Mutations in a minibinder against glycine cleavage system H protein

The binder covers a patch of glycine cleavage system H protein made of strands, neighbouring loops and a short stretch of helix. Valine and tyrosine side chains offer nonpolar surface there, among several acidic residues. The binder is a 63-residue minibinder that meets this patch with two helices.

Target sequence: MKIDQNARYTKTHEWARKEDDVFVIGISDYAQSTLSDIVYVELPEVGDEIIGGDQFGVVESVKAAADVFSPLSGEVVAINEALEDAPEVVNSDAFGDGWLIKIKAGDETEWDTLLTPEDYQQVIETESE

Starting binder sequence: PRLGRRGRRRQRRRRAAIIRRLQREYRALRDLVKREFAGFPRLAEEIFAALRLALFEAIKAVP

Modelled complex:
């Protein structure tokens, strides 16, 4: 399973990565592999306010529909519009082109509460056993 | 038949438009099922699974 060393994680398999003055958010490579073929992604709108720990979207695969929860609080400044016609990019590039939203964080101290890559590796290992 | 660079871009745009339409139709059907089958959650889940599979197959069928 691929784990981005520059990201931090939730126990529900979302990632956040700081890029310039925003945070990019998506689901992990482990999450996409568990879901199987993704066919539909439901995202918020630019300008929406998101609270850390709250659902902001849904990822739907042939196997399931999964709620996606934000690692951080903030305002949505971008959504990945490519997923409207290429949702499978979440499967093929979960940490790259498969990103879901970008937010401007309201409280960057929330970052310190997220799982490091090492801690997240342990979460995956415990679940996959 | 082989398409040149401009022909491949035109084909990709047409493919993207078809898939966006399929996505919108899927969303509409999913939302209808949520409303009309709210009292029948097990049946609704079976319909959702069938709709997602149909969407998957429809996307694969786009040239």

Nothing here has been measured, and every structure and outcome comes from a structure prediction model. Each variant is made from, and compared with, the working design, meaning the best design up to that point. All mutations are in the binder.

1. Problem: What does Arg27Lys, in the first helix, do to the starting design? Solution: It brings a predicted gain, and Lys27 enters the working design. Both arginine and lysine lie against the target's Tyr40, and both are positively charged. Lysine may fit beside the ring more easily, but the unchanged contact does not explain the gain.

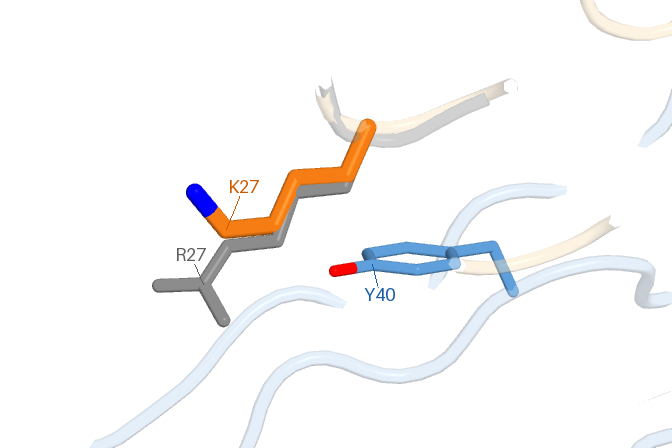
Arg27Lys beside target Tyr40, with the old side chain in gray, the new one in orange and the target residue in blue. Here and below, any dashes link polar atoms that lie close in one sampled model; only those that persist from model to model count as bonds in the text.

2. Problem: How do Gln23Met in the first helix and Phe56Ser in the second fare together? Solution: The variant scores far below the working design, and the model cannot place it reliably. Gln23 hydrogen-bonds to the backbone of target Val39 and touches Tyr40, while Phe56 covers target Asp37, Val39 and Val62. Methionine lacks the amide for that bond, and serine is much smaller than the ring it replaces. Either mutation, or both, could be responsible.

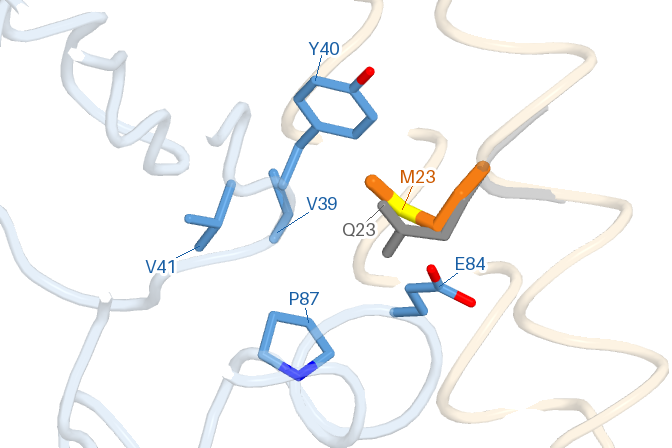
Gln23Met, with the variant laid onto the earlier design's pose, near target Val39, Tyr40 and Pro87.

3. Problem: What follows from Arg30Lys, in the first helix? Solution: Binding is predicted to be much weaker. Arg30 forms salt bridges with the target's Glu42 and Glu60, whereas the lysine variant has no dependable bound arrangement. Since the charge is retained, the likely difference is arginine's longer reach and broad guanidinium group, which can span neighbouring carboxylates.

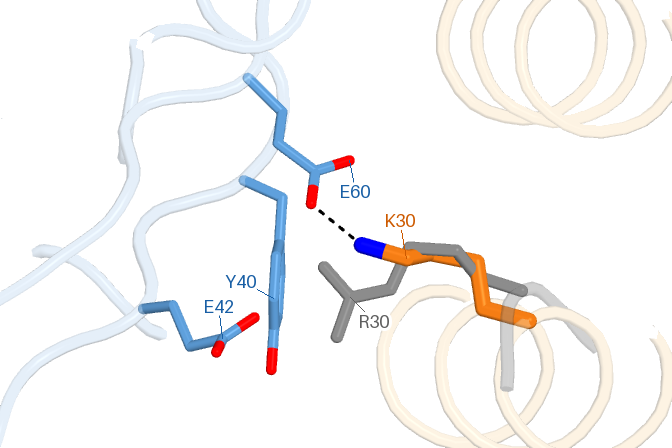
Arg30Lys with target Tyr40, Glu42 and Glu60.

4. Problem: How does the design respond to Tyr26Ala, in the first helix? Solution: The calculation strongly disfavors it. Tyr26 rests against target Tyr40 and Glu60 and hydrogen-bonds to that glutamate. With alanine, the binder's position becomes uncertain. The ring and its hydroxyl disappear together, so the loss may reflect missing packing, the missing bond or both.

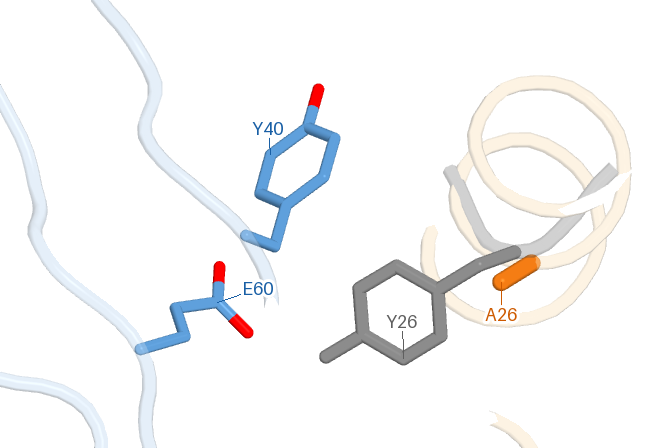
Tyr26Ala, superimposed on the earlier design's pose, beside target Tyr40 and Glu60.

5. Problem: What is the effect of Ala16Asn, earlier in the same helix? Solution: The predicted loss is large, and Ala16 stays. Alanine sits against target Asp85; asparagine keeps that contact and adds a hydrogen bond to it. These contacts do not account for the result. A small side chain that favors helix formation may suit this position better, and an extra hydrogen bond need not improve a design.

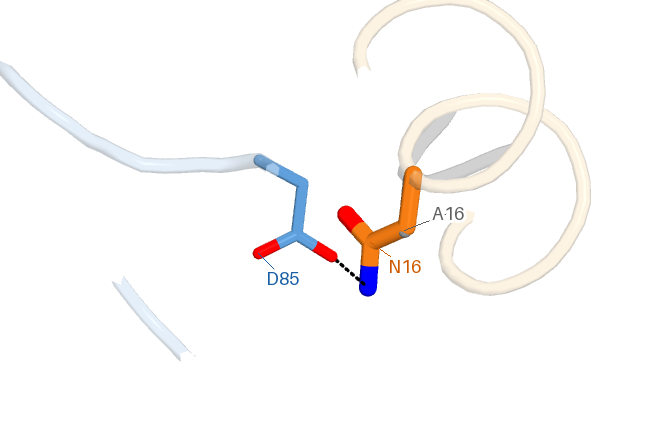
Ala16Asn next to target Asp85.

6. Problem: Where does Gln23Lys leave the binder? Solution: By the model, it is far less likely to bind. Glutamine bonds to the backbone of target Val39 and leans on Tyr40, but no trustworthy complex emerges with lysine. Although the surrounding surface is acidic, this spot seems to need the geometry of a neutral amide more than another positive charge.

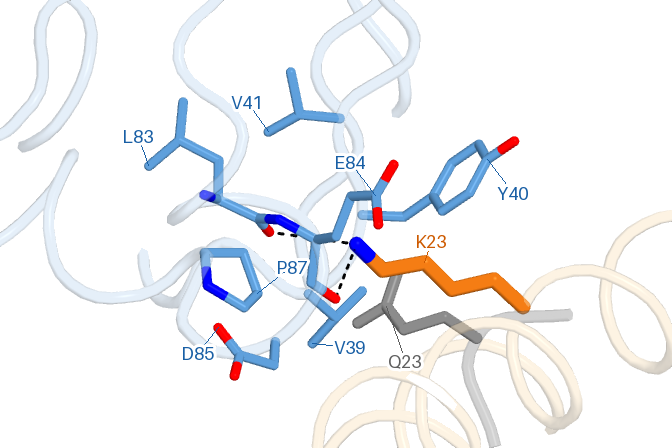
Gln23Lys among target Val39, Tyr40, Glu84 and Asp85.

7. Problem: What happens with Arg52Asn, in the second helix? Solution: This variant scores far below the working design. Arg52 stretches along target Val39, Glu60, Ser61 and Ala64 and hydrogen-bonds to the backbone of Ser61. The model finds no settled placement with asparagine, which is uncharged and probably too short to cover that surface while reaching the backbone.

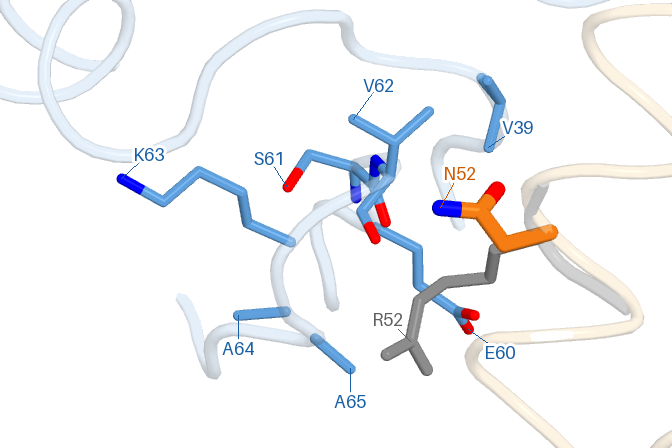
Arg52Asn, overlaid on the earlier design's pose, with target Val39, Glu60, Ser61 and Ala64.

8. Problem: What comes of pairing Arg52Phe with Phe56Tyr? Solution: The pair is heavily disfavored by the calculation, and its docking is uncertain. Phenylalanine cannot make Arg52's side-chain hydrogen bond to target Ser61. Tyrosine adds a hydroxyl to a ring that, in the working design, lies over target Asp37, Val39 and Val62. The variant does not separate these effects, so it gives no verdict on Tyr56 alone.

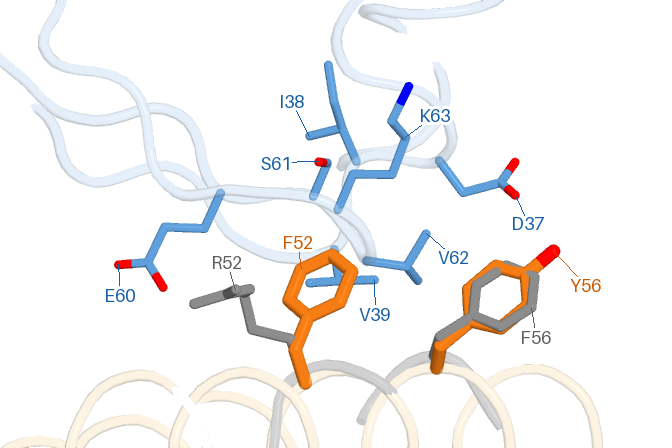
Arg52Phe and Phe56Tyr, laid onto the earlier design's pose, near target Asp37, Val39, Ser61 and Val62.

9. Problem: How does Arg52Tyr perform as a single mutation? Solution: It is predicted to bind much more weakly. No reliable interface takes the place of arginine's contacts around target Glu60 and Ser61. Tyrosine is large and can donate a hydrogen bond, but its rigid, neutral ring presumably cannot follow the path of a flexible, charged side chain.

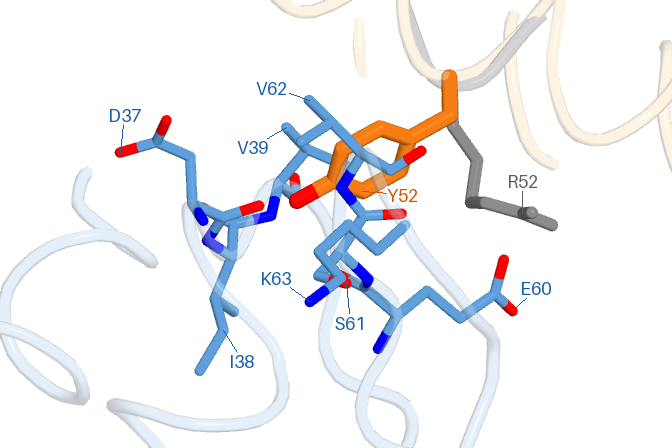
Arg52Tyr, set on the earlier design's pose, beside target Val39, Glu60, Ser61 and Val62.

10. Problem: What does the model make of Arg52Lys? Solution: It predicts a large loss. Lysine retains the charge and much of the length that arginine lays along target Val39, Glu60, Ser61 and Ala64, yet the binding position is left in doubt. This suggests that the flat shape and hydrogen-bond donors of the guanidinium group matter beyond its charge.

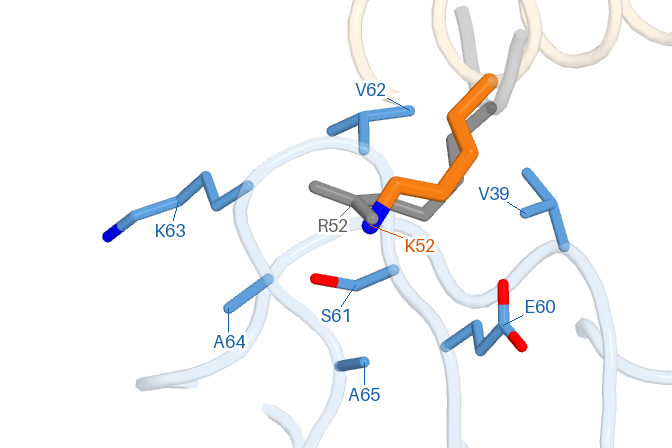
Arg52Lys with target Val39, Glu60, Ser61 and Ala64.

11. Problem: How does Leu55Thr, in the second helix, compare with the working design? Solution: The variant is much less likely to bind, by the model. Leu55 makes a nonpolar contact with target Val39, and the threonine variant cannot be placed with any assurance. Threonine is shorter, more polar and less suited to a helix, any of which could loosen that packing.

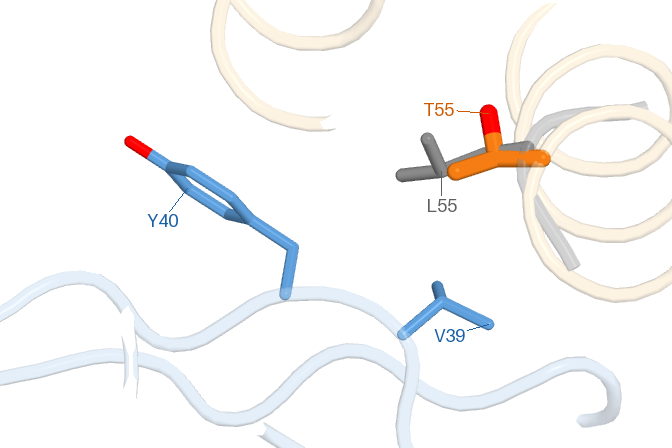
Leu55Thr near target Val39 and Tyr40.

12. Problem: What results from Arg30Glu? Solution: The calculation disfavors it by a wide margin. The salt bridges from Arg30 to target Glu42 and Glu60 depend on a positive charge, and glutamate would be expected to repel those residues. No convincing complex is modelled. Together with the lysine variant, this points to a need for arginine's shape as well as its charge.

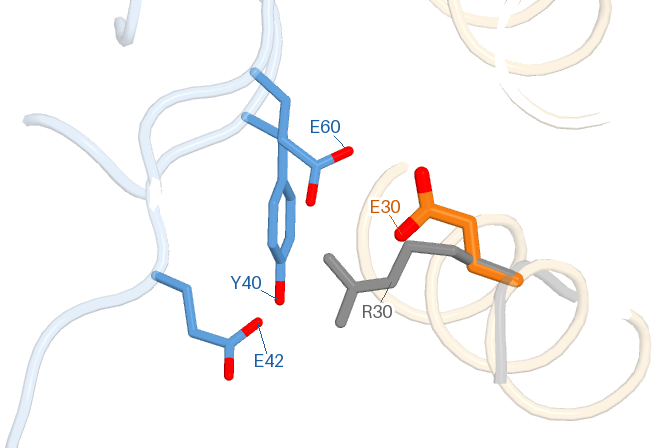
Arg30Glu, superimposed on the earlier design's pose, with target Tyr40, Glu42 and Glu60.

13. Problem: What do Arg20Lys and Gln23Asn do in combination? Solution: Together they score far below the working design. Lys20 touches target Glu84 and Asp85, as Arg20 does. Asn23 still meets target Tyr40 but lacks glutamine's hydrogen bond to the Val39 backbone. An amide held one carbon too short is a plausible cause, although a contribution from Arg20Lys cannot be excluded.

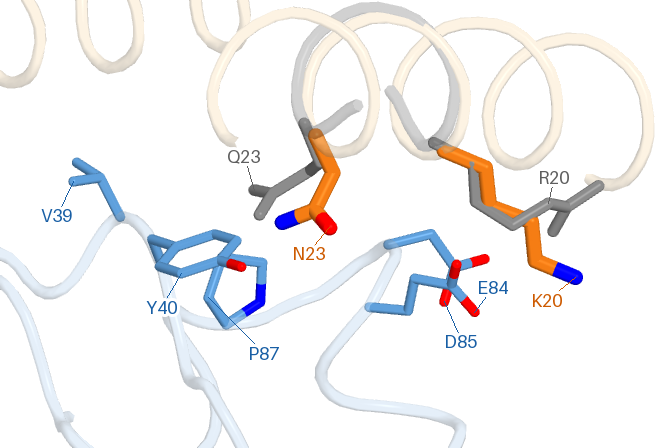
Arg20Lys and Gln23Asn with target Val39, Tyr40, Glu84 and Asp85.

14. Problem: How do Arg2Pro, in the opening loop, and Leu32Gln, in the first helix, fare together? Solution: The calculation favors this variant, and both mutations join Lys27 in the working design. Neither position has a lasting contact with the target before or after, so the contacts offer no explanation. An effect on the binder's own conformation is possible, and neither mutation can be credited alone.

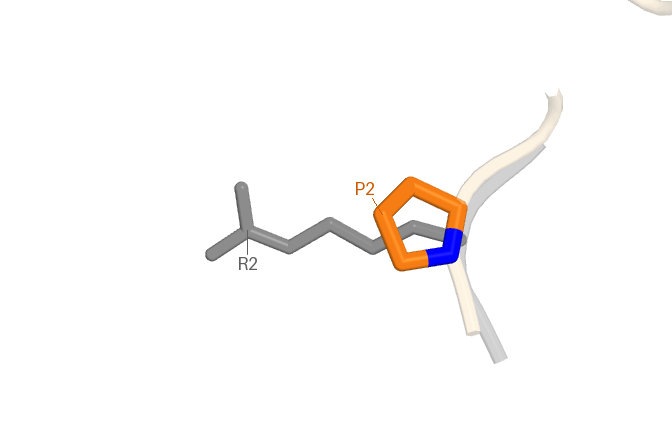
Arg2Pro, with no target residue close enough to be drawn.

15. Problem: What is the effect of Lys27Met? Solution: A large predicted loss follows, so Lys27 remains. Lysine lies against target Tyr40, while the methionine variant has no well-defined place on the target. Methionine is similar in size but neutral. Since arginine and lysine both support a modelled complex here, positive charge probably helps, through attraction to the aromatic ring or to the acidic surroundings.

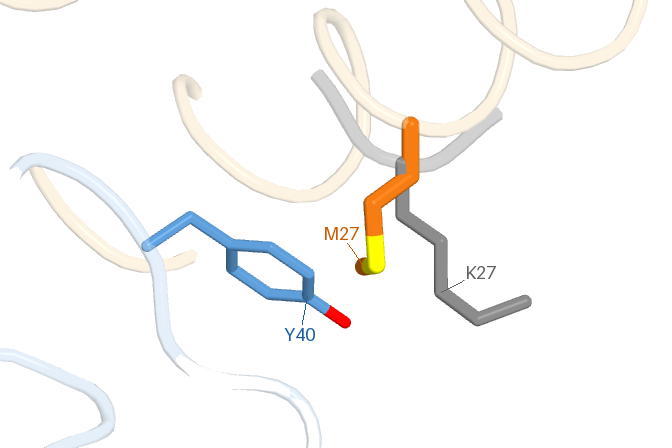
Lys27Met beside target Tyr40.

16. Problem: How does the design respond to Arg52Met? Solution: The model rates it far less likely to bind. Methionine could in principle imitate arginine's nonpolar stem against target Val39 and Ala64, but it offers no charge near Glu60 and no side-chain donor for the Ser61 backbone. The binder's placement is unresolved, which suggests that a long, flexible side chain is not enough.

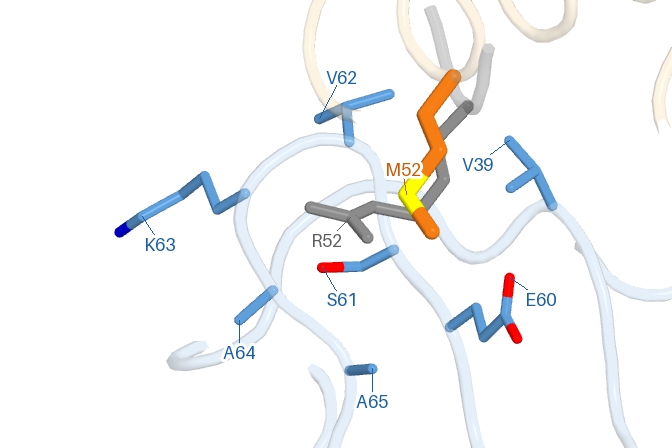
Arg52Met among target Val39, Glu60, Ser61 and Ala64.

17. Problem: What happens with Ile59Gln, in the second helix? Solution: The variant is predicted to bind more tightly and becomes the working design. Isoleucine only grazes target Val39 and Pro87, whereas glutamine hydrogen-bonds to the Val39 backbone. The gain plausibly comes from exchanging a marginal nonpolar contact for an amide long enough to reach an available backbone group on the strand.

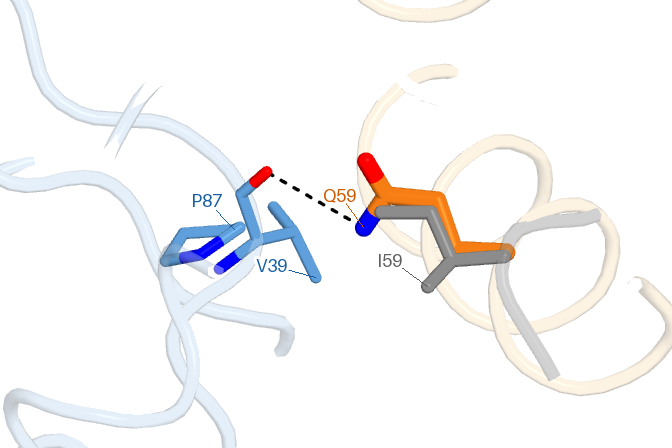
Ile59Gln with target Val39 and Pro87.

The best design overall carries Arg2Pro, Arg27Lys, Leu32Gln and Ile59Gln. It scores far above the starting design, and the model is confident in its interface.

Final binder sequence: PPLGRRGRRRQRRRRAAIIRRLQREYKALRDQVKREFAGFPRLAEEIFAALRLALFEAQKAVP

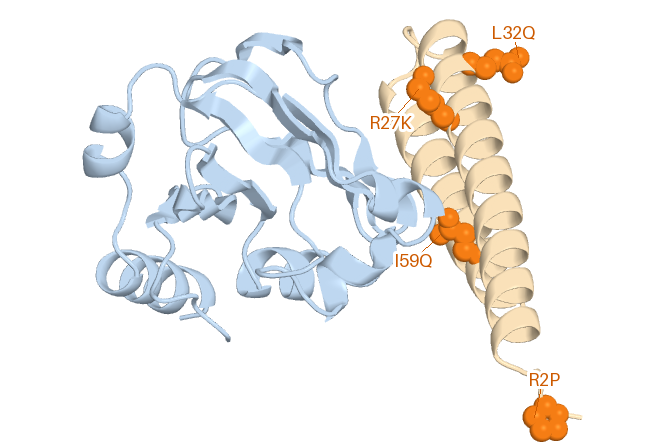
The whole final complex, with the target in pale blue, the binder in pale orange and the side chains that differ from the start as orange spheres.

The predictions favor a binder that surrounds the target's Val39 and Tyr40, bonds to exposed backbone and meets the nearby glutamates with arginine. On the binder's first helix, that means Gln23 for the backbone of target Val39, Tyr26 for target Tyr40 and Glu60, a positive side chain at position 27, preferably lysine, and Arg30 to bridge target Glu42 and Glu60. Binder Ala16, Ile19 and Arg20 cover target Asp85, with Arg20 forming a salt bridge, though Ile19 is never varied and Arg20 never alone.

On the second helix, the predictions favor Arg52 for the backbone of target Ser61, with nonpolar Leu55 and the amide of Gln59 at target Val39. Binder Phe56 adds aromatic packing, but no variant isolates its contribution. The changes to avoid, by the model, are lysine or glutamate in place of Arg30, any of the tested replacements for Arg52, lysine at position 23, methionine at 27, asparagine at 16, and trimming Tyr26 to alanine or Leu55 to threonine. On this acidic surface, positive charge appears to help only when the side chain also has the reach and shape its position requires.